Designing a minibinder for H/ACA ribonucleoprotein complex subunit 2

The starting design is a 65-residue minibinder, modelled with two helices lying against its target, H/ACA ribonucleoprotein complex subunit 2 from Nosematidae. Nothing here was measured: all structures and outcomes are computed predictions.

Target sequence: MEDGKYTPVGQEKNKKILEFITQMSKSKNVRKGVNETTKCINKGTAKLVVIAVDSEPQEITYSLPILCEDKGVPFIHIKSKIALGKSCFVERPVIACCINVLKDKEGLRIEDRIREIIN

Starting binder sequence: GRERELRRMIEEKESELRDFAAKGMLSPDGTEADRAEAERVRRELAALVEEYYAFMRELRAFLAQ

Computed backbone of the complex, before any changes:
Amino acid sequence: MEDGKYTPVGQEKNKKILEFITQMSKSKNVRKGVNETTKCINKGTAKLVVIAVDSEPQEITYSLPILCEDKGVPFIHIKSKIALGKSCFVERPVIACCINVLKDKEGLRIEDRIREIIN
Amino acid sequence: GRERELRRMIEEKESELRDFAAKGMLSPDGTEADRAEAERVRRELAALVEEYYAFMRELRAFLAQ
């Protein structure tokens, strides 16, 4: 296992990511689940992938960083699948999701926000 | 190549593990045999991922020469 590959972001960035996911969920720009996230990465519409480190077992999300690196999609680990589920407005844990955007003016603005958040 | 082969194997094992989780095989209420089977698949998946990253590290070092 490579150091840092599955390390969640710090508390402040974790909060910012969850708030961003909440906003993107309201605008219907989030796809939830490992399968849906994988589809979006392969289609090229995923602009950020968010992975919770507390999935059980943790190994069920390990393919996502591999695919993201292959497709050039930024990804980030956060602490809690329960918190991510809340940000996605579902009554269940969410172990992975993606920001899914179309290539239009709003999508370009979202990509700029992503760059600001992950730096 | 070996990279794509490893990715396919990882995806297959991940799907298998997800199916086991859906069947309750990782549950503490499940049988010991079911948990042992699921643990085996979990370990195989982790080993494949380690092999993938080891392979990619070697490949990148070679290509950087």

The binder's first helix runs along the target's P57, I60, S63 and I66, with a salt bridge from binder R7 to target D70. Its second helix covers the target's E59, Y62 and I66, with another from binder R42 to target E59. Each step makes one or more mutations in the running best, initially this design, and is compared with it.

What does R7Q+I10K+V49L do? Binder R7 pairs with target D70 and leans on I66, I10 rests on target S63, and V49 meets target Y62 and I66. The variant underperforms badly in silico, and no reliable pose emerges. Losing a salt bridge or putting a charge in a packed position could be responsible, but the mutations cannot be judged separately.

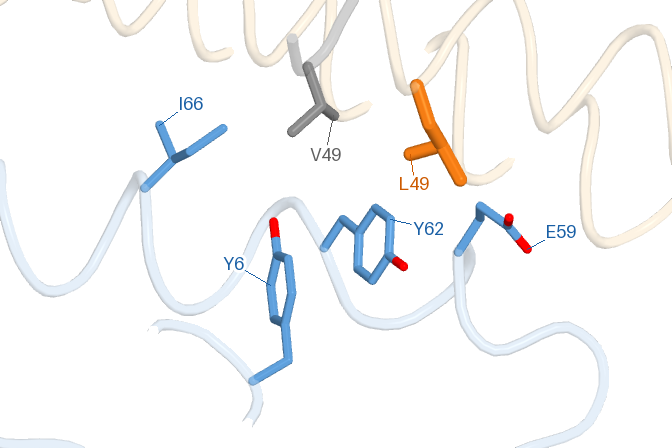
V49L, overlaid on the earlier pose near target Y62 and I66, with the old side chain gray, the new one orange and target residues blue. Here and below, any dashes link polar atoms that lie close in one sampled model; the description keeps to bonds found in a majority of the models.

How does I10E fare alone, replacing the isoleucine that rests on target S63? It is expected to reduce affinity sharply. The model cannot place the binder with confidence. A carboxylate here probably pays for shedding water, and may also be repelled by target D70.

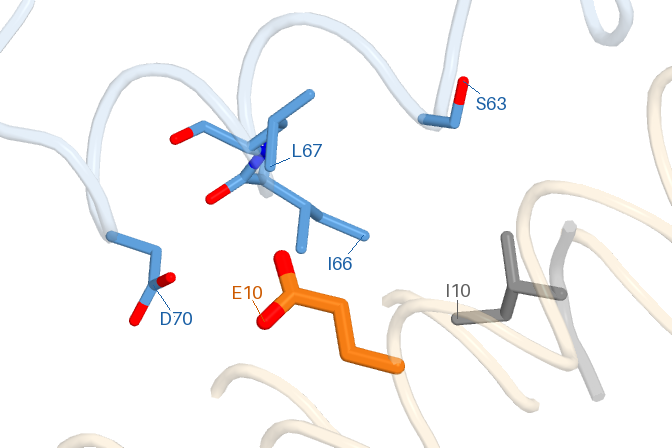
I10E, overlaid on the earlier pose near target S63, I66, L67 and D70.

What about E14R+Y52F? Binder E14 lies against target I60 and hydrogen-bonds to S63, while Y52 touches target I66. The pair is predicted to be very harmful and leaves the pose uncertain. Arginine may be too long for this spot, though the loss of the tyrosine hydroxyl could also matter.

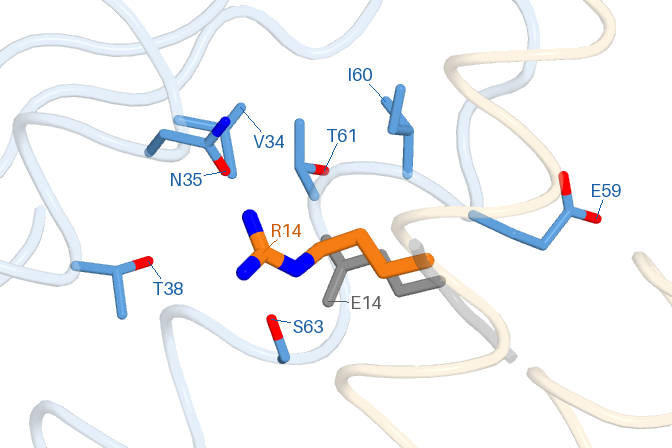
E14R with target V34, I60 and S63.

Does R57K matter, given that binder R57 has no persistent target contact? The swap is predicted to be harmless but no gain, and is not kept. Lysine also stays clear of the target, which may explain the indifference. Binder E50 loses its contact with target M1 at no evident cost.

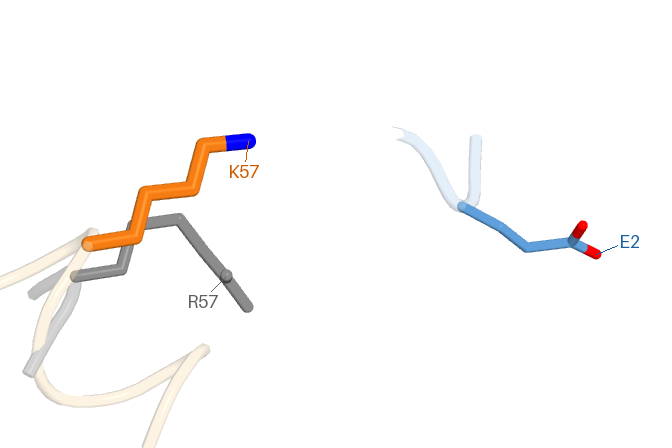
R57K with target E2.

What follows from E14I+E50Y+Y52L? Binder E14 meets target I60 and S63, E50 touches target M1, and Y52 touches target I66. The combination is expected to hurt, and it yields no trustworthy pose. Isoleucine's side chain cannot hydrogen-bond to target S63, which is one possible cause among the changes.

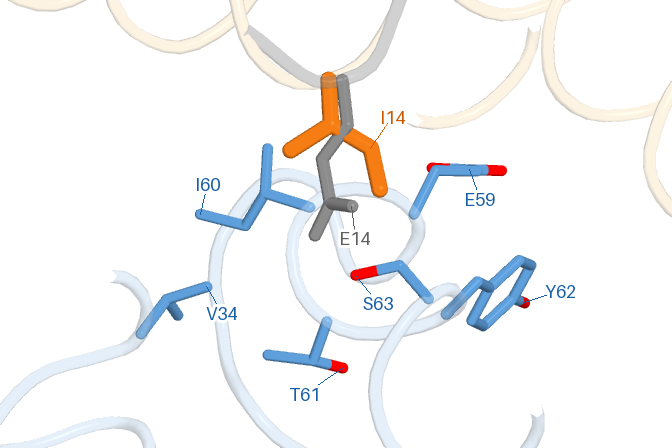
E14I, overlaid on the earlier pose near target V34, I60 and S63.

What happens with E11M, at a binder position with no lasting target contact? The modelled interface improves greatly, and this becomes the running best. M11 reaches target L67. A flexible nonpolar side chain probably covers a hydrophobic surface that glutamate left unused.

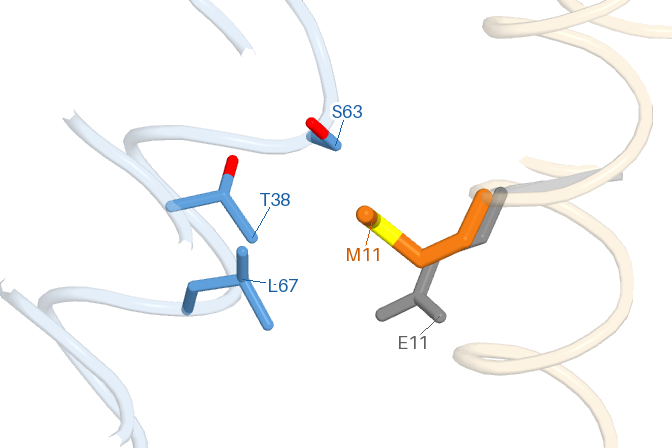
E11M with target T38, S63 and L67.

How does the design respond to E14Y+R18W? Binder E14 sits against target I60 and hydrogen-bonds to S63, including its backbone, while R18 touches target V34 and hydrogen-bonds to N35. The modelled interface deteriorates severely. Both rings reach target V34 and I60, but those hydrogen bonds vanish and binder L17 shifts from target P57 toward E59. The added bulk apparently fails to repay the lost polar interactions.

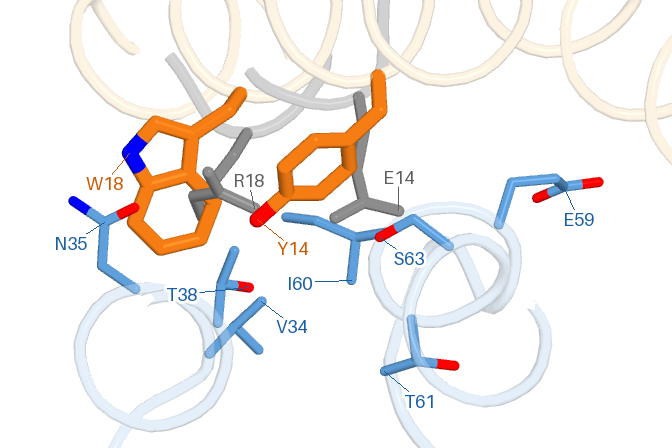
E14Y and R18W with target V34, N35, I60 and S63.

What does L17M do where the binder's leucine lies on target P57 and I60? It is expected to reduce affinity. Methionine keeps those partners, and binder E14 gains a hydrogen bond to the backbone of target Y62, so the contacts do not explain the loss. Leucine's compact, branched shape may simply fit better.

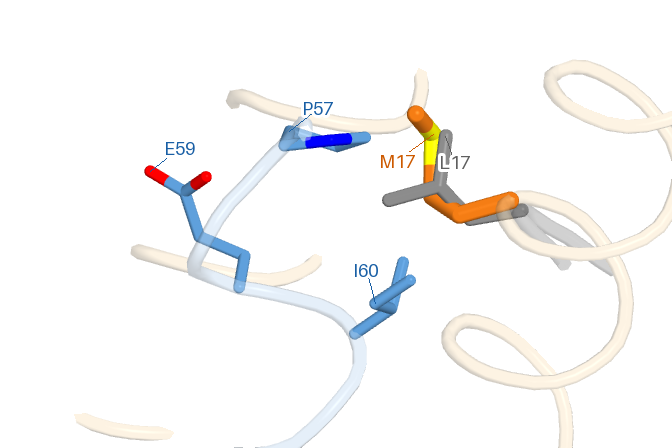
L17M with target P57, E59 and I60.

And M11H+L26R+A46D? Binder M11 covers target L67, the loop residue L26 rests on target P57, and A46 grazes target E59. Together they are predicted to be very harmful, with no dependable pose. Each makes a nonpolar side chain polar or charged, and the aspartate could repel target E59, but none can be singled out.

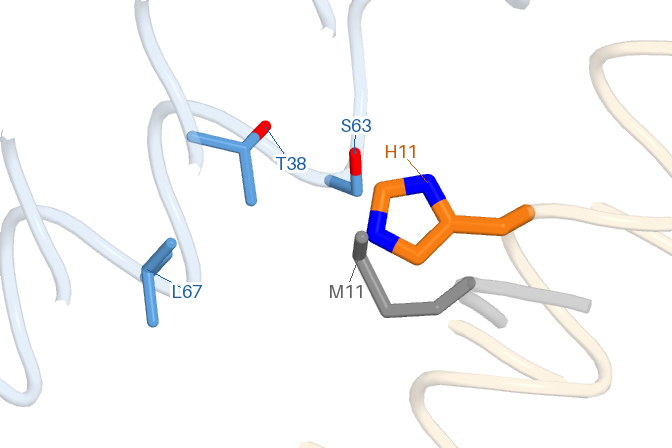
M11H with target T38, S63 and L67.

What comes of E50M, replacing the binder glutamate that touches target M1? It underperforms by a wide margin in silico. Methionine touches the same residue, so the contacts leave this drop unexplained.

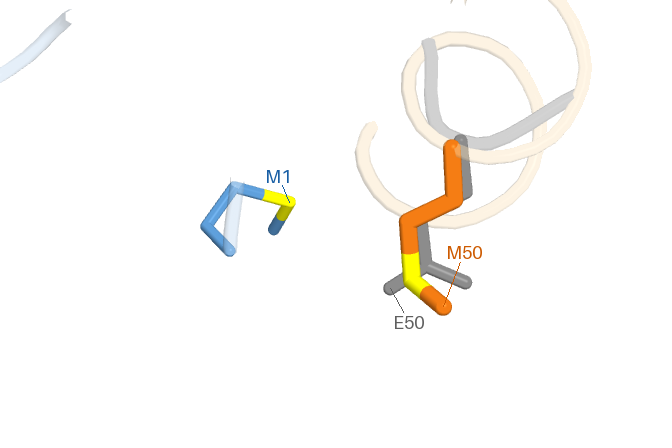
E50M with target M1.

How does E14N+F20H compare? Binder E14 touches target I60 and hydrogen-bonds to S63, whereas F20 has no regular target partner. The pair is expected to enhance affinity, and both mutations are carried forward. N14 keeps the bonds to target S63 and adds one to the backbone of I60, while H20 stays off the interface. Binder R60 now pairs with target E69, and binder I10 and L17 also reach target I66 and E59, respectively. An amide that both donates and accepts hydrogen bonds plausibly suits this site, although its effect is not isolated.

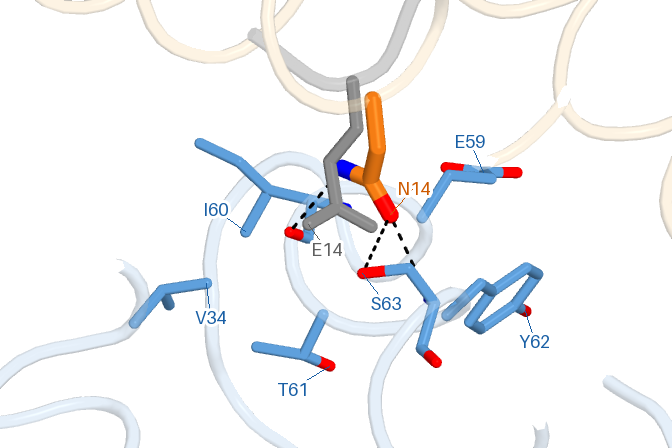
E14N with target I60, Y62 and S63.

What is the effect of E3A+R18V+A21V? Binder E3 sits near the like charge of target D70, R18 lies on target V34 and I60 and hydrogen-bonds to N35, and A21 only brushes target I60. This variant outperforms in silico and becomes the running best. A3 makes no stable contact, V18 keeps the packing without the hydrogen bond, and V21 settles against target P57 and I60. Less repulsion and fuller nonpolar coverage may both contribute.

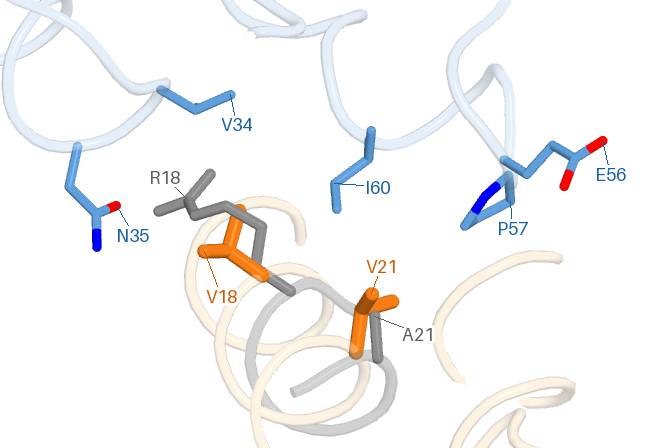
R18V and A21V with target V34, N35, P57 and I60.

Where does R7Q+N14D+Y53F lead? Binder R7 forms its salt bridge with target D70, N14 hydrogen-bonds to target I60 and S63, and Y53 touches target K5 and I66. The set is expected to hurt considerably. Q7 still meets target I66 and D70 but has no salt bridge. D14 retains a hydrogen bond to target S63 but loses the backbone bonds, and F53 keeps only target I66. Aspartate lacks asparagine's donor group, which may matter, but any of these losses could contribute.

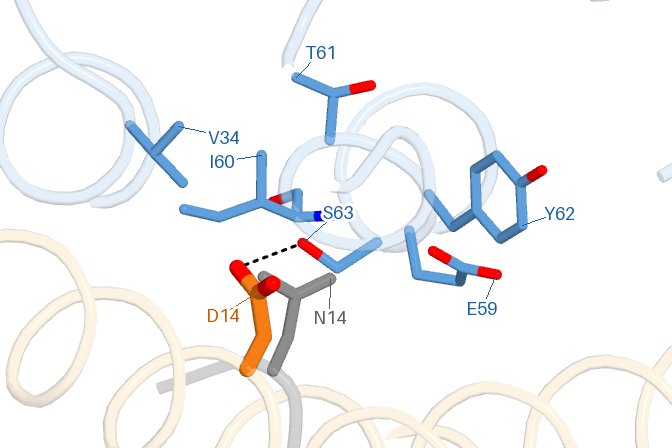
N14D with target I60, Y62 and S63.

What does L17W+R57K bring? Binder L17 now lies across target P57, E59 and I60, and R57 just skims target E2. The variant falls far behind in silico and has no convincing pose. Since R57K alone was neutral in an earlier design, the likelier cause is tryptophan crowding the leucine's site.

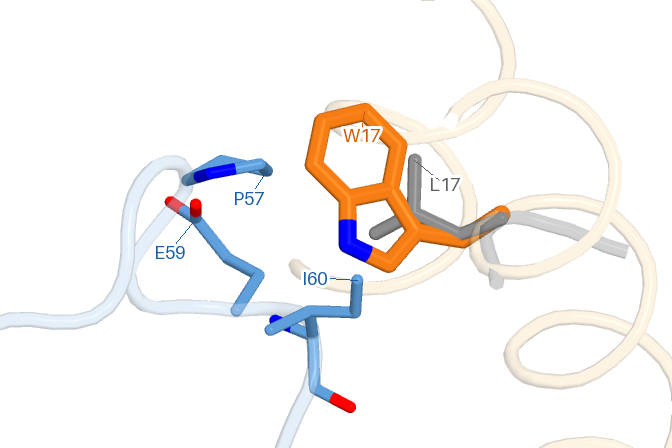
L17W, overlaid on the earlier pose near target P57, E59 and I60.

How does L17F+L45F+V49I perform? Binder L17 covers target P57, E59 and I60, L45 meets target E59, and V49 meets target Y62 and I66. The modelled interface deteriorates. F17 keeps the same partners and F45 adds target Y62 and S63, but I49 loses target I66. Binder I10 also leaves target I66, M11 leaves target L67, and N14 loses its bond to target I60. The larger side chains may prop the binder away from its other contacts.

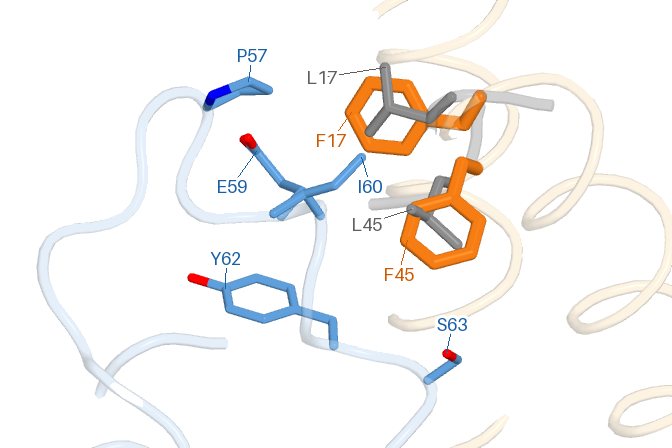
L17F and L45F with target P57, E59, I60, Y62 and S63.

What results from V18A+R60K, when binder V18 rests on target V34 and I60 and binder R60 pairs with target E69? The pair is predicted to be harmful. A18 touches only target I60, and K60 holds no consistent contact. Both replacements are shorter and probably lack the reach, though their shares of the loss are unknown.

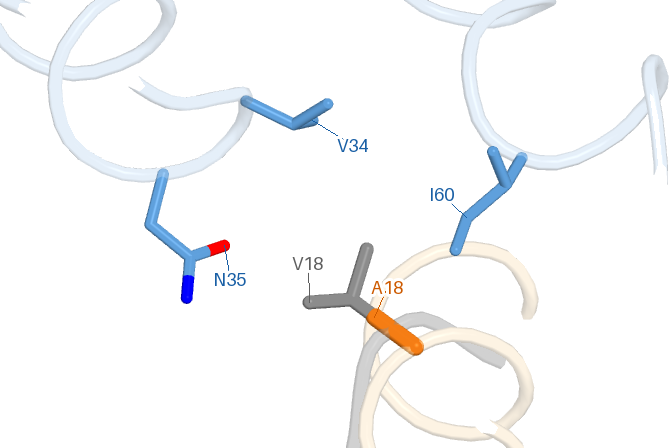
V18A with target V34, N35 and I60.

The best design overall carries E3A+E11M+E14N+R18V+F20H+A21V. It far outperforms the start in silico, and its interface is predicted with confidence.

Final binder sequence: GRARELRRMIMEKNSELVDHVAKGMLSPDGTEADRAEAERVRRELAALVEEYYAFMRELRAFLAQ

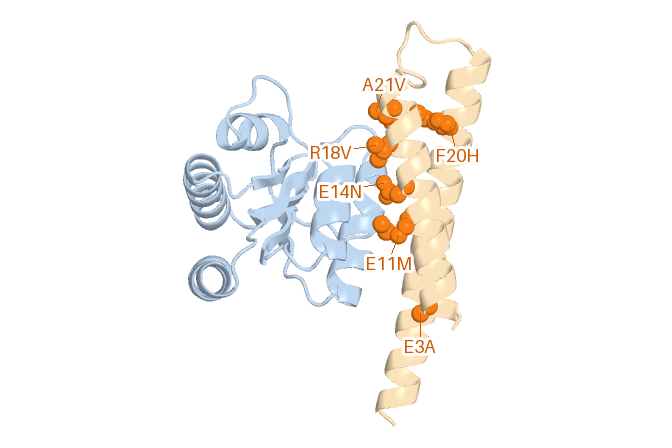
The final complex, with the target pale blue, the binder pale orange and the side chains that differ from the start as orange spheres.

For this target, the predictions favor moderately sized nonpolar side chains along the binder's first helix. The clearest evidence is for methionine at 11, which finally covers target T38 and L67, isoleucine over glutamate at 10, on target S63 and I66, and leucine at 17, on target P57, E59 and I60. Valines at binder 18 and 21, covering target V34, P57 and I60, and asparagine at 14, hydrogen-bonding to target S63 and the I60 backbone, are supported only as parts of combinations.

The favored design also keeps binder R7, R42 and R60 opposite target D70, E59 and E69, with a neutral residue at binder 3. Binder L26 covers target P57, L45 meets target E59, and V49, Y52 and Y53 gather around target I66. The predictions argue against a negative charge at binder 10 and methionine at 17 or 50. Less directly, they discourage bulky replacements at 14, 17 and 18, and changes that give up the salt bridges or the asparagine's hydrogen bonds.